A phenylalanine sat at the middle of the chosen site on a bacterial DUF5069 domain-containing protein, with nonpolar side chains beside it and charged ones around the rim. A helical minibinder of 93 residues was set against this surface.

Target sequence: MQVNGLRSPFQKGSGLYHFSRMLDKIRLHQAGQLPEEYHPNFGLRAGLDGHLCGFLGVEHADVYERVRQGGSDDEVAEWCFQRGLRPSKMQLRIWNEFARKFGWNDIAAKFLARMKQEDGLEHRTDIVTAFELIDLREGREGESPNET

Starting binder: SREESERKMRKIIAELRELGAAEADLEEAKRLLGEDPPAAVDKADEVAKKLVASGKVSEAQLKQLKAIKYRLAELGLQVRVDQAEEAEERARQ

Modelled complex:
Amino acid sequence: MQVNGLRSPFQKGSGLYHFSRMLDKIRLHQAGQLPEEYHPNFGLRAGLDGHLCGFLGVEHADVYERVRQGGSDDEVAEWCFQRGLRPSKMQLRIWNEFARKFGWNDIAAKFLARMKQEDGLEHRTDIVTAFELIDLREGREGESPNET
Amino acid sequence: SREESERKMRKIIAELRELGAAEADLEEAKRLLGEDPPAAVDKADEVAKKLVASGKVSEAQLKQLKAIKYRLAELGLQVRVDQAEEAEERARQ
């Protein structure tokens, strides 16, 4: 399912995987345009939104309100860094390696397996992370990640 | 939180009942919820699969069951993270 205005979790924002996508979900939600299928994961503490907010030392609800006030992705990121953690280069690497592997041999592995089962993808043993599944579901399979 | 997870699970159980799930299955899911939340999620997922496999649900009900199974996947992650955090806190004491 393609969703206009929703970036890949591989696309970095201020050096962070998933950050740009999290802000897109917030903006879509505030506009009443986030599809219902995305609502159970929206801001879920145990999901990527919750882990990213926890890593940055902020609350998803507070980021939600900050986004409502407008501004660029970079302005929202700077607001997060001033309230919580400004990640060092090492901390960015730790987050980015965790996030891109979410669902592989970790606490989210059963979650990923269930999502694949619902999508009829049990045969796709090559899809082993949430990022890969998200991009497949949203029509970006085989596109280059935003690695630079 | 554990309270939020339990509320979400009770809502799903009620939806499964309305869709025709067996009362024995639902009582087991409720019992597990108090003792082993991940197992309660697994049981509810099993119940949803049985309803799909029964061939006795409408097209609208199949869509509802698919949504329930997605919600169960997310809830399963939530309860596992909650348990891991609780275990870590106990180990530090």
């Amino acid at each position: 399912m393609q969703v206009n205005g929703l970036r890949s979790p591989f696309q970095k924002g201020s050096g962070l995987y998933h950050f740009s996508r999290m802000l897109d979900k917030i903006r879509l939600h505030q506009a009443g345009q986030l599809p219902e299928e995305y609502h159970p994961n929206f801001g879920l503490r145990a999901g990527l939104d919750g882990h990213l907010c926890g890593f940055l030392g902020v609350e998803h609800a507070d980021v939600y309100e900050r986004v409502r006030q407008g501004g660029s992705d970079d302005e929202v990121a700077e607001w997060c860094f001033q309230r919580g953690l400004r990640p060092s280069k090492m901390q960015l690497r730790i987050w980015n390696e965790f996030a891109r592997k979410f669902g592989w041999n970790d606490i989210a592995a059963k979650f990923l397996a269930r999502m694949k089962q619902e999508d009829g993808l049990e045969h796709r043993t090559d899809i082993v992370t949430a990022f890969e599944l998200i991009d497949l579901r949203e029509g970006r399979e085989g596109e280059s990640p935003n690695e630079t | 939180s554990r309270e939020e997870s339990e509320r979400k699970m009770r809502k799903i159980i009620a939806e499964l009942r309305e869709l025709g799930a067996a009362e024995a299955d639902l009582e087991e899911a409720k019992r597990l919820l108090g003792e082993d939340p991940p197992a309660a999620v697994d049981k509810a997922d099993e119940v949803a699969k049985k309803l799909v496999a029964s061939g006795k649900v409408s097209e609208a009900q199949l869509k509802q069951l698919k949504a329930i199974k997605y919600r169960l996947a997310e809830l399963g992650l939530q309860v596992r993270v909650d348990q891991a955090e609780e275990a870590e806190e106990r180990a530090r004491q």

All structures and binding effects described here were inferred by computation, not observed.

The phenylalanine was the target's F111. On one side lay its P40, N41 and the loop from L44 to A46, and on the other its R114, M115, E118 and D119. The binder laid its fourth helix across the site, with a few contacts from the third. Each variant was made from, and compared with, the best design so far, called the parent sequence. All substitutions were in the binder.

## Variant 1: Y70Q

The prediction was that Y70Q weakened binding. In the fourth helix, Y70 had rested against the target's M115 and E118 and hydrogen bonded to its D119. Glutamine kept only the contact with M115. Tyrosine offers a broad ring with a hydroxyl at its far end, a combination that probably suited this border between nonpolar and acidic surface. Y70 was retained.

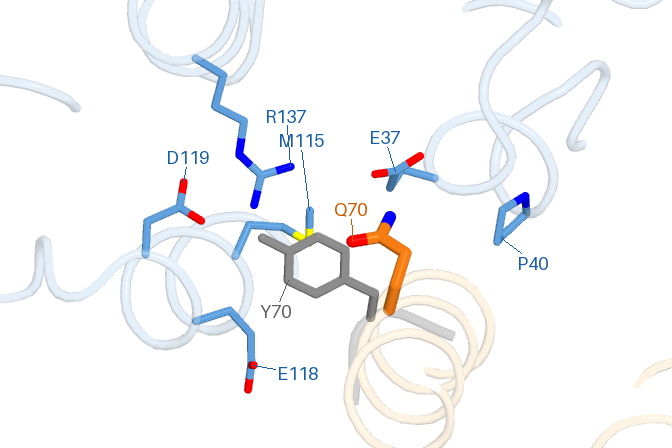
Y70Q near target M115, E118 and D119, with the old side chain gray, the new one orange and target residues blue. Here and below, any dashes link polar atoms that lie close in one sampled model; the text goes by what most predictions agree on, which may be fewer bonds.

## Variant 2: D42E+A73F

The D42E+A73F mutant was classed by the calculation as strongly affinity-reducing, and no reliable complex was obtained. In the parent, D42 of the third helix formed salt bridges with the target's K110 and R114, while A73 lay against its F111 and R114. A phenyl ring may have been too large for the space an alanine had occupied, or the longer acid may have fitted poorly. The effects could not be separated, and neither substitution was kept.

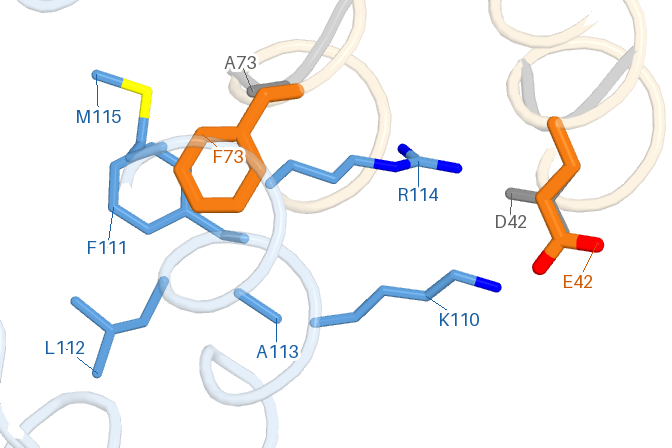
D42E+A73F, laid onto the parent's pose near target K110, F111 and R114.

## Variant 3: L77S

Should L77S be made, recognition of the target was expected to deteriorate sharply. L77 had occupied a largely nonpolar hollow lined by the target's A46, F102, I107, A108 and F111. With serine, the model found no dependable binding arrangement. So short and polar a side chain presumably left the hollow unfilled, and leucine stayed.

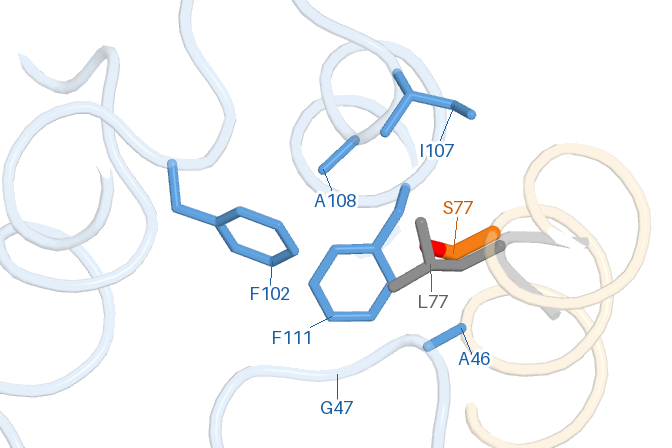
L77S, laid onto the parent's pose among target A46, F102, I107, A108 and F111.

## Variant 4: E74Y

If E74Y was made, binding was predicted to be far better. E74 had lain against the target's P40, N41, L44 and F111, with a hydrogen bond to N41. Tyrosine gave up that bond but touched the same residues and reached M115 as well. Elsewhere, the binder's R80 was no longer close to the like charge of target R114.

Burying a carboxylate among proline, leucine and phenylalanine costs it favorable contact with water, whereas an aromatic ring pairs well with such neighbors. That exchange probably outweighed the lost hydrogen bond. The variant became the parent sequence.

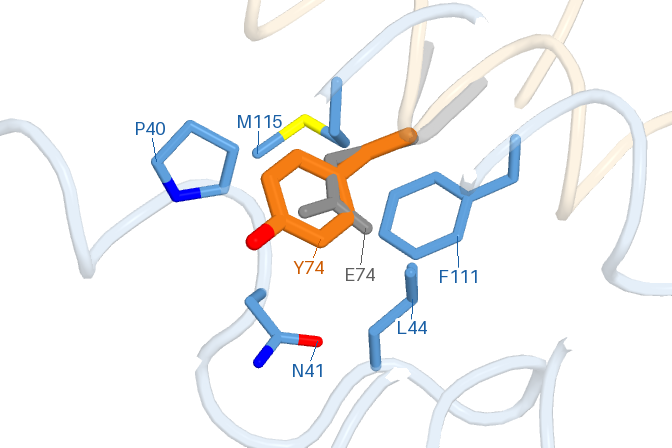
E74Y among target P40, N41, L44, F111 and M115.

## Variant 5: D45N+L77F

D45N+L77F was expected to leave binding about unchanged. Asparagine removed a binder charge that had sat near the target's E118, but it only grazed the surface. F77 met the target's A46, F102, A108 and F111, as leucine had in this parent, so the hollow appeared to have room for a ring.

The binder's Q78 gained contact with target L44 and hydrogen bonds to the backbone of R45 and A46. Against this, the binder lost its D42 salt bridge to K110, its K49 hydrogen bond to Q117 and its A73 contact with F111. Gains and losses may have cancelled, and the parent was kept.

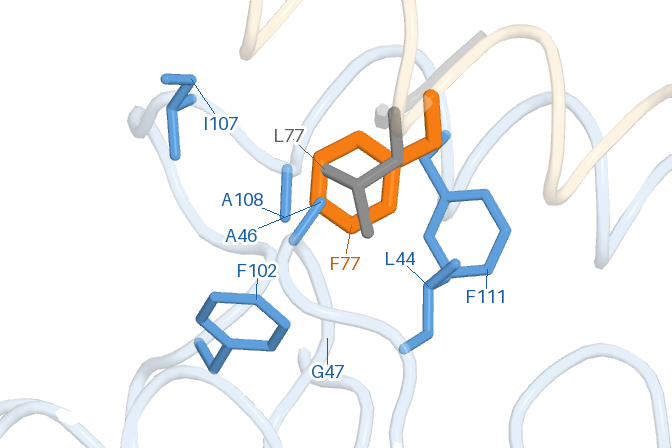
The L77F substitution beside target A46, F102, A108 and F111.

## Variant 6: A73V

The A73V mutant fell into the affinity-neutral class of predictions. Valine touched the target's F111, R114 and M115, just as alanine had in the parent, while the binder's K49 lost its hydrogen bond to Q117. The position evidently accepted a branched side chain, but the extra bulk reached no new partner. Valine was not carried forward.

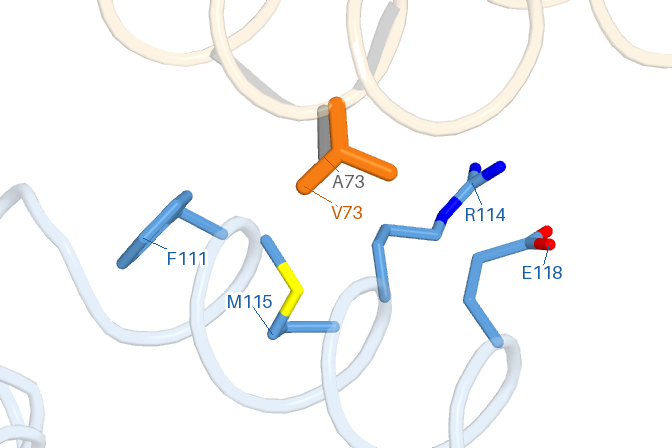
A73V beside target F111, R114, M115 and E118.

## Variant 7: A73I+L77Q

With A73I+L77Q, modelled recognition of the target improved. Isoleucine kept alanine's partners and extended to the target's E118. Q77 gave up leucine's contact with target F102, but still lay against A46, A108 and F111 and formed a hydrogen bond to the backbone of A46. Glutamine can cover nonpolar surface with its stem while its amide finds a polar partner.

The binder also gained a salt bridge from K66 to E118 and a contact from Q78 to L44, and its D45 no longer sat close to E118. Its K49 bond to Q117 and Y74 contact with M115 were lost. Neither substitution could be credited alone, and both entered the parent sequence.

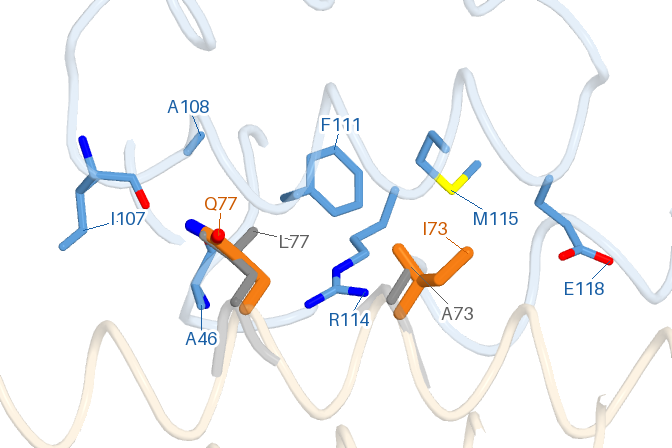
A73I+L77Q near target A46, A108, F111, R114, M115 and E118.

## Variant 8: Q77F+A84E

If Q77F+A84E was introduced, computed binding was comparable to the parent's. F77 traded the backbone hydrogen bond for renewed contact with target F102, and binder position 84 only brushed target I107 as either residue. The binder's D42 and E85 lost their salt bridges, while its D45 gained one with R114, Y74 reached M115 and Q78 touched R45. Nonpolar filling and a well-placed amide thus seemed to be alternative ways of using the hollow. The parent stood.

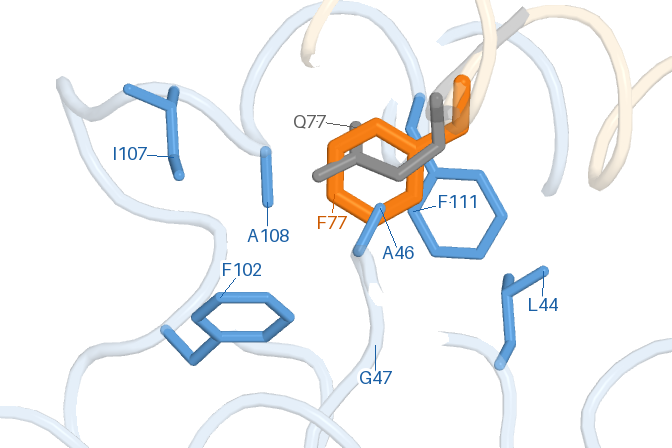
The Q77F substitution beside target A46, F102, A108 and F111.

## Variant 9: R71G+Y74F

The calculation suggested that R71G+Y74F greatly weakened binding. R71 had leaned on the target's P40, which glycine scarcely reached. F74 kept all of tyrosine's partners and added M115, while the binder's D42 lost its salt bridge to K110. These modest changes did not readily explain so large a drop. Glycine may have destabilized the helix, or the tyrosine hydroxyl may have mattered. Both substitutions were discarded.

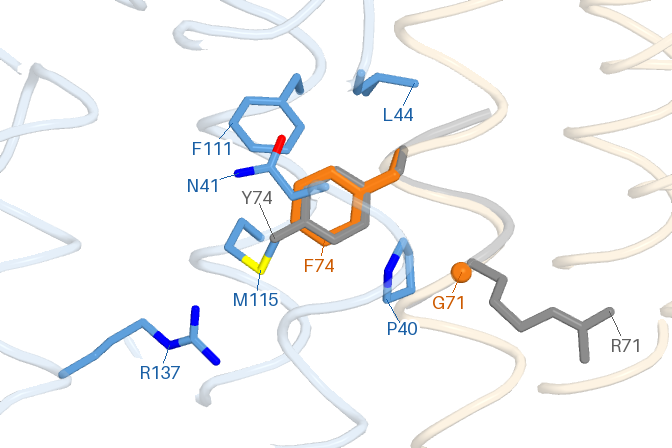
R71G+Y74F near target P40, N41, L44, F111 and M115.

## Variant 10: G55H

The predicted classification of G55H was affinity-neutral. The position lay in a binder loop, and neither glycine nor histidine made a lasting contact with the target, which probably explained the indifference. Glycine remained.

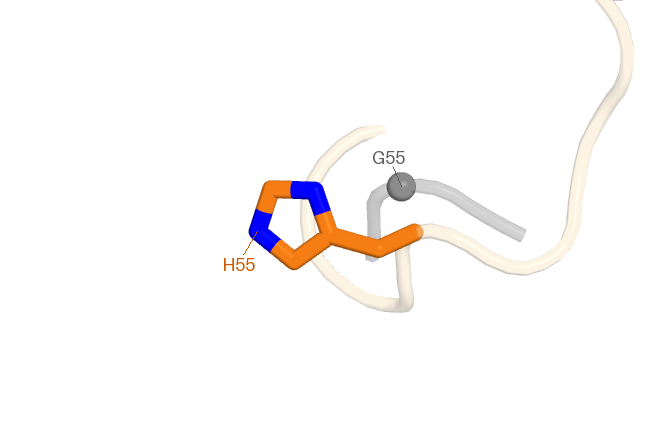
G55H, with no target residue close enough to be drawn.

## Variant 11: R80Q

Should R80Q be made, recognition was predicted to deteriorate. R80 had lain along the target's K110, whereas glutamine touched F111 and hydrogen bonded to the backbone of I107. The binder's Y74 gained contact with M115, but its Y70 lost that contact, and the salt bridges from binder D42 to K110 and K66 to E118 disappeared. The new hydrogen bond apparently did not repay these wider losses, so arginine was retained.

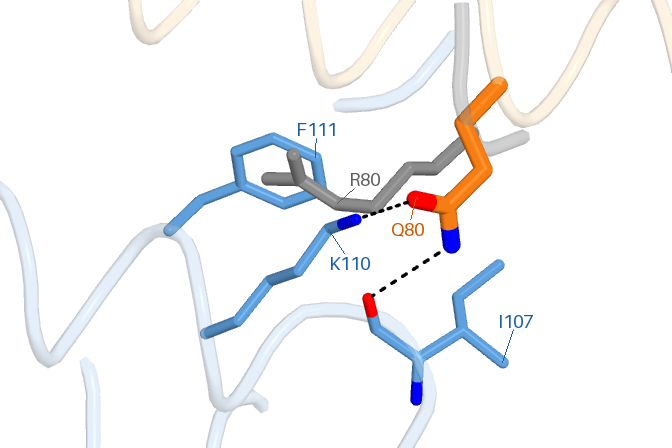
R80Q beside target I107, K110 and F111.

## Variant 12: Q77N

With Q77N, binding was likely to be far poorer according to the model, which produced no trustworthy complex. Asparagine carries the same amide as glutamine on a stem one methylene shorter. It may have been unable to reach the backbone of target A46, yet too polar to fill the hollow as leucine or phenylalanine had. Q77 stayed.

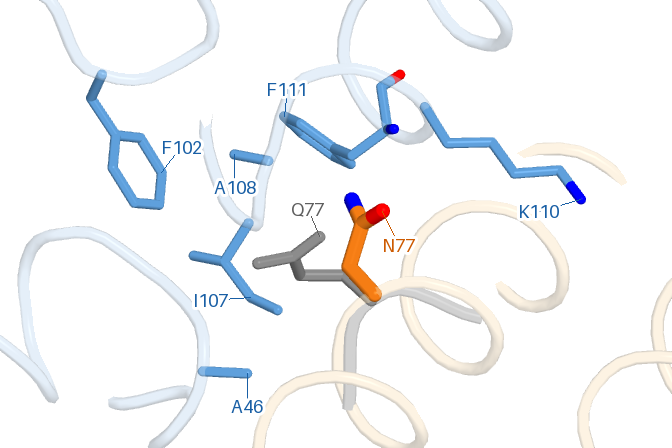
Q77N, laid onto the parent's pose near target A46, A108 and F111.

## Variant 13: E85Q

The expectation was that E85Q weakened binding severely. E85, toward the end of the fourth helix, had formed a salt bridge with the target's R45. Glutamine held no stable contact, and the binder shifted on the target. Since the substitution preserved size but removed charge, the ion pair may have helped to position the helix. It was not the whole explanation, however, because Q77F+A84E had lost the same bridge without a net penalty. E85 was kept.

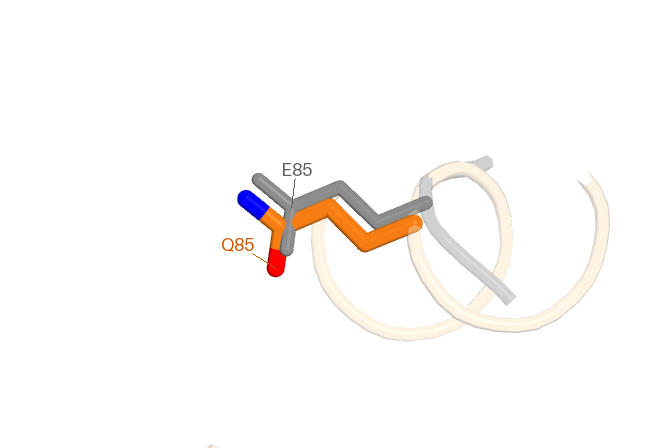
E85Q, with the parent binder laid onto the new pose and no target residue close enough to be drawn.

## Variant 14: Y74Q

The Y74Q mutant was computed to be strongly affinity-reducing and could not be placed on the target with confidence. Glutamine presumably could not replace the ring's broad contact with target P40, N41, L44 and F111. This agreed with the earlier predicted advantage of tyrosine over the similarly sized glutamate, and Y74 remained.

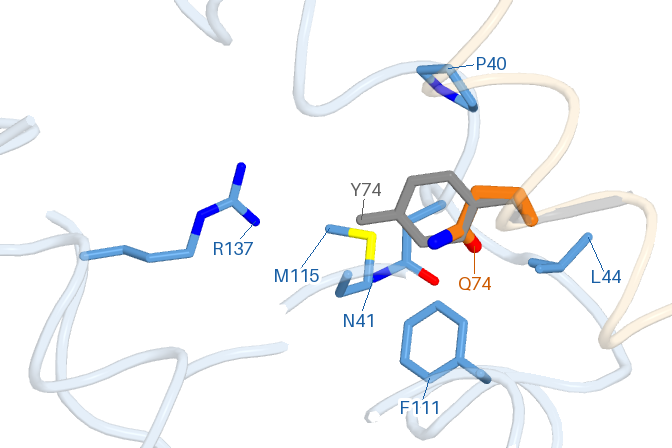
Y74Q, laid onto the parent's pose among target P40, N41, L44 and F111.

## Variant 15: Q78L

Should Q78L be made, recognition was expected to fall off steeply, and no convincing complex emerged. Q78 had rested on the target's L44 and A46 and hydrogen bonded to the backbone of A46. Leucine could offer nonpolar contact but no such bond, and may have covered a backbone group without satisfying it. Glutamine was retained.

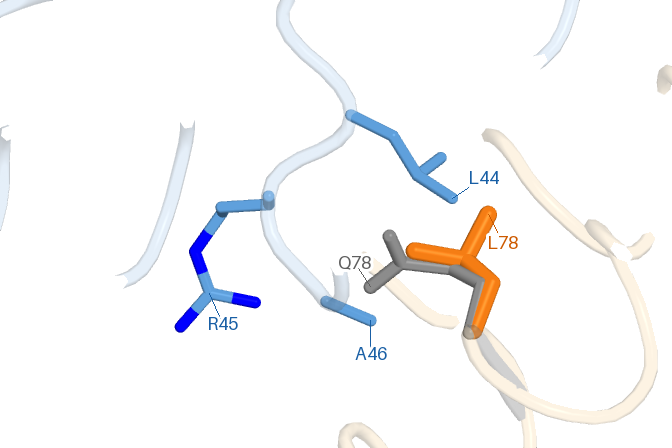
Q78L, laid onto the parent's pose beside target L44, R45 and A46.

## Variant 16: Y70L+Y74D

If Y70L+Y74D was made, predicted binding was far poorer, with no settled position for the binder. Leucine could not reproduce the hydrogen bond from Y70 to target D119, and aspartate would put a short, charged side chain against the patch around target P40, L44 and F111. Other single replacements of each tyrosine had already fared worse, so both substitutions may have contributed. Neither was kept.

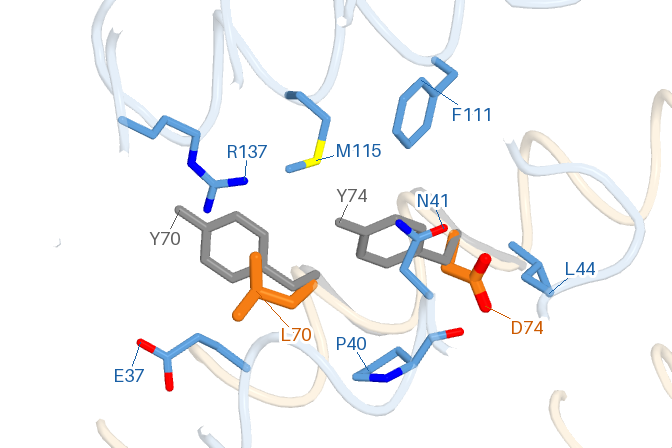
Y70L+Y74D, laid onto the parent's pose near target P40, N41, L44, F111 and M115.

## What the predictions favored

The best design was variant 7, which carried A73I+E74Y+L77Q. It was predicted to bind far better than the starting design, with a confidently modelled interface.

Final binder: SREESERKMRKIIAELRELGAAEADLEEAKRLLGEDPPAAVDKADEVAKKLVASGKVSEAQLKQLKAIKYRLIYLGQQVRVDQAEEAEERARQ

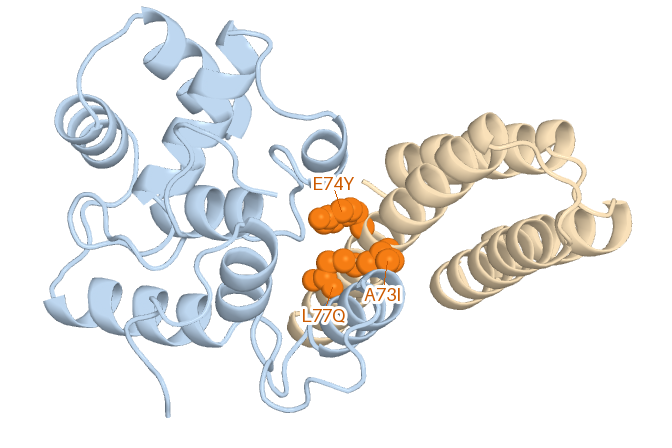
The final complex, with the target pale blue, the binder pale orange and the side chains that differ from the start as orange spheres.

The predictions favored a binder helix that surrounded target F111 from positions 73, 74 and 77. Tyrosine at 74 gave the clearest gain, covering the patch formed with P40 and L44. Position 73 accepted alanine, valine or isoleucine. Position 77 needed either nonpolar bulk or a glutamine long enough to reach the target's A46 backbone, which the binder's Q78 also engaged.

Around this core, the models preferred tyrosine at binder position 70, facing target M115 and D119, and arginine at 80, alongside target K110. Complementary charges lined the rim: the binder's D42 against K110 and R114, its K66 and K69 against E118, and its D82 and E85 against R45.

The predictions argued against short polar residues at 77, acids or glutamine at 74, leucine at 78 and neutralizing E85. Phenylalanine at 73 and glycine at 71 also warranted caution, although each had been tried only together with another substitution.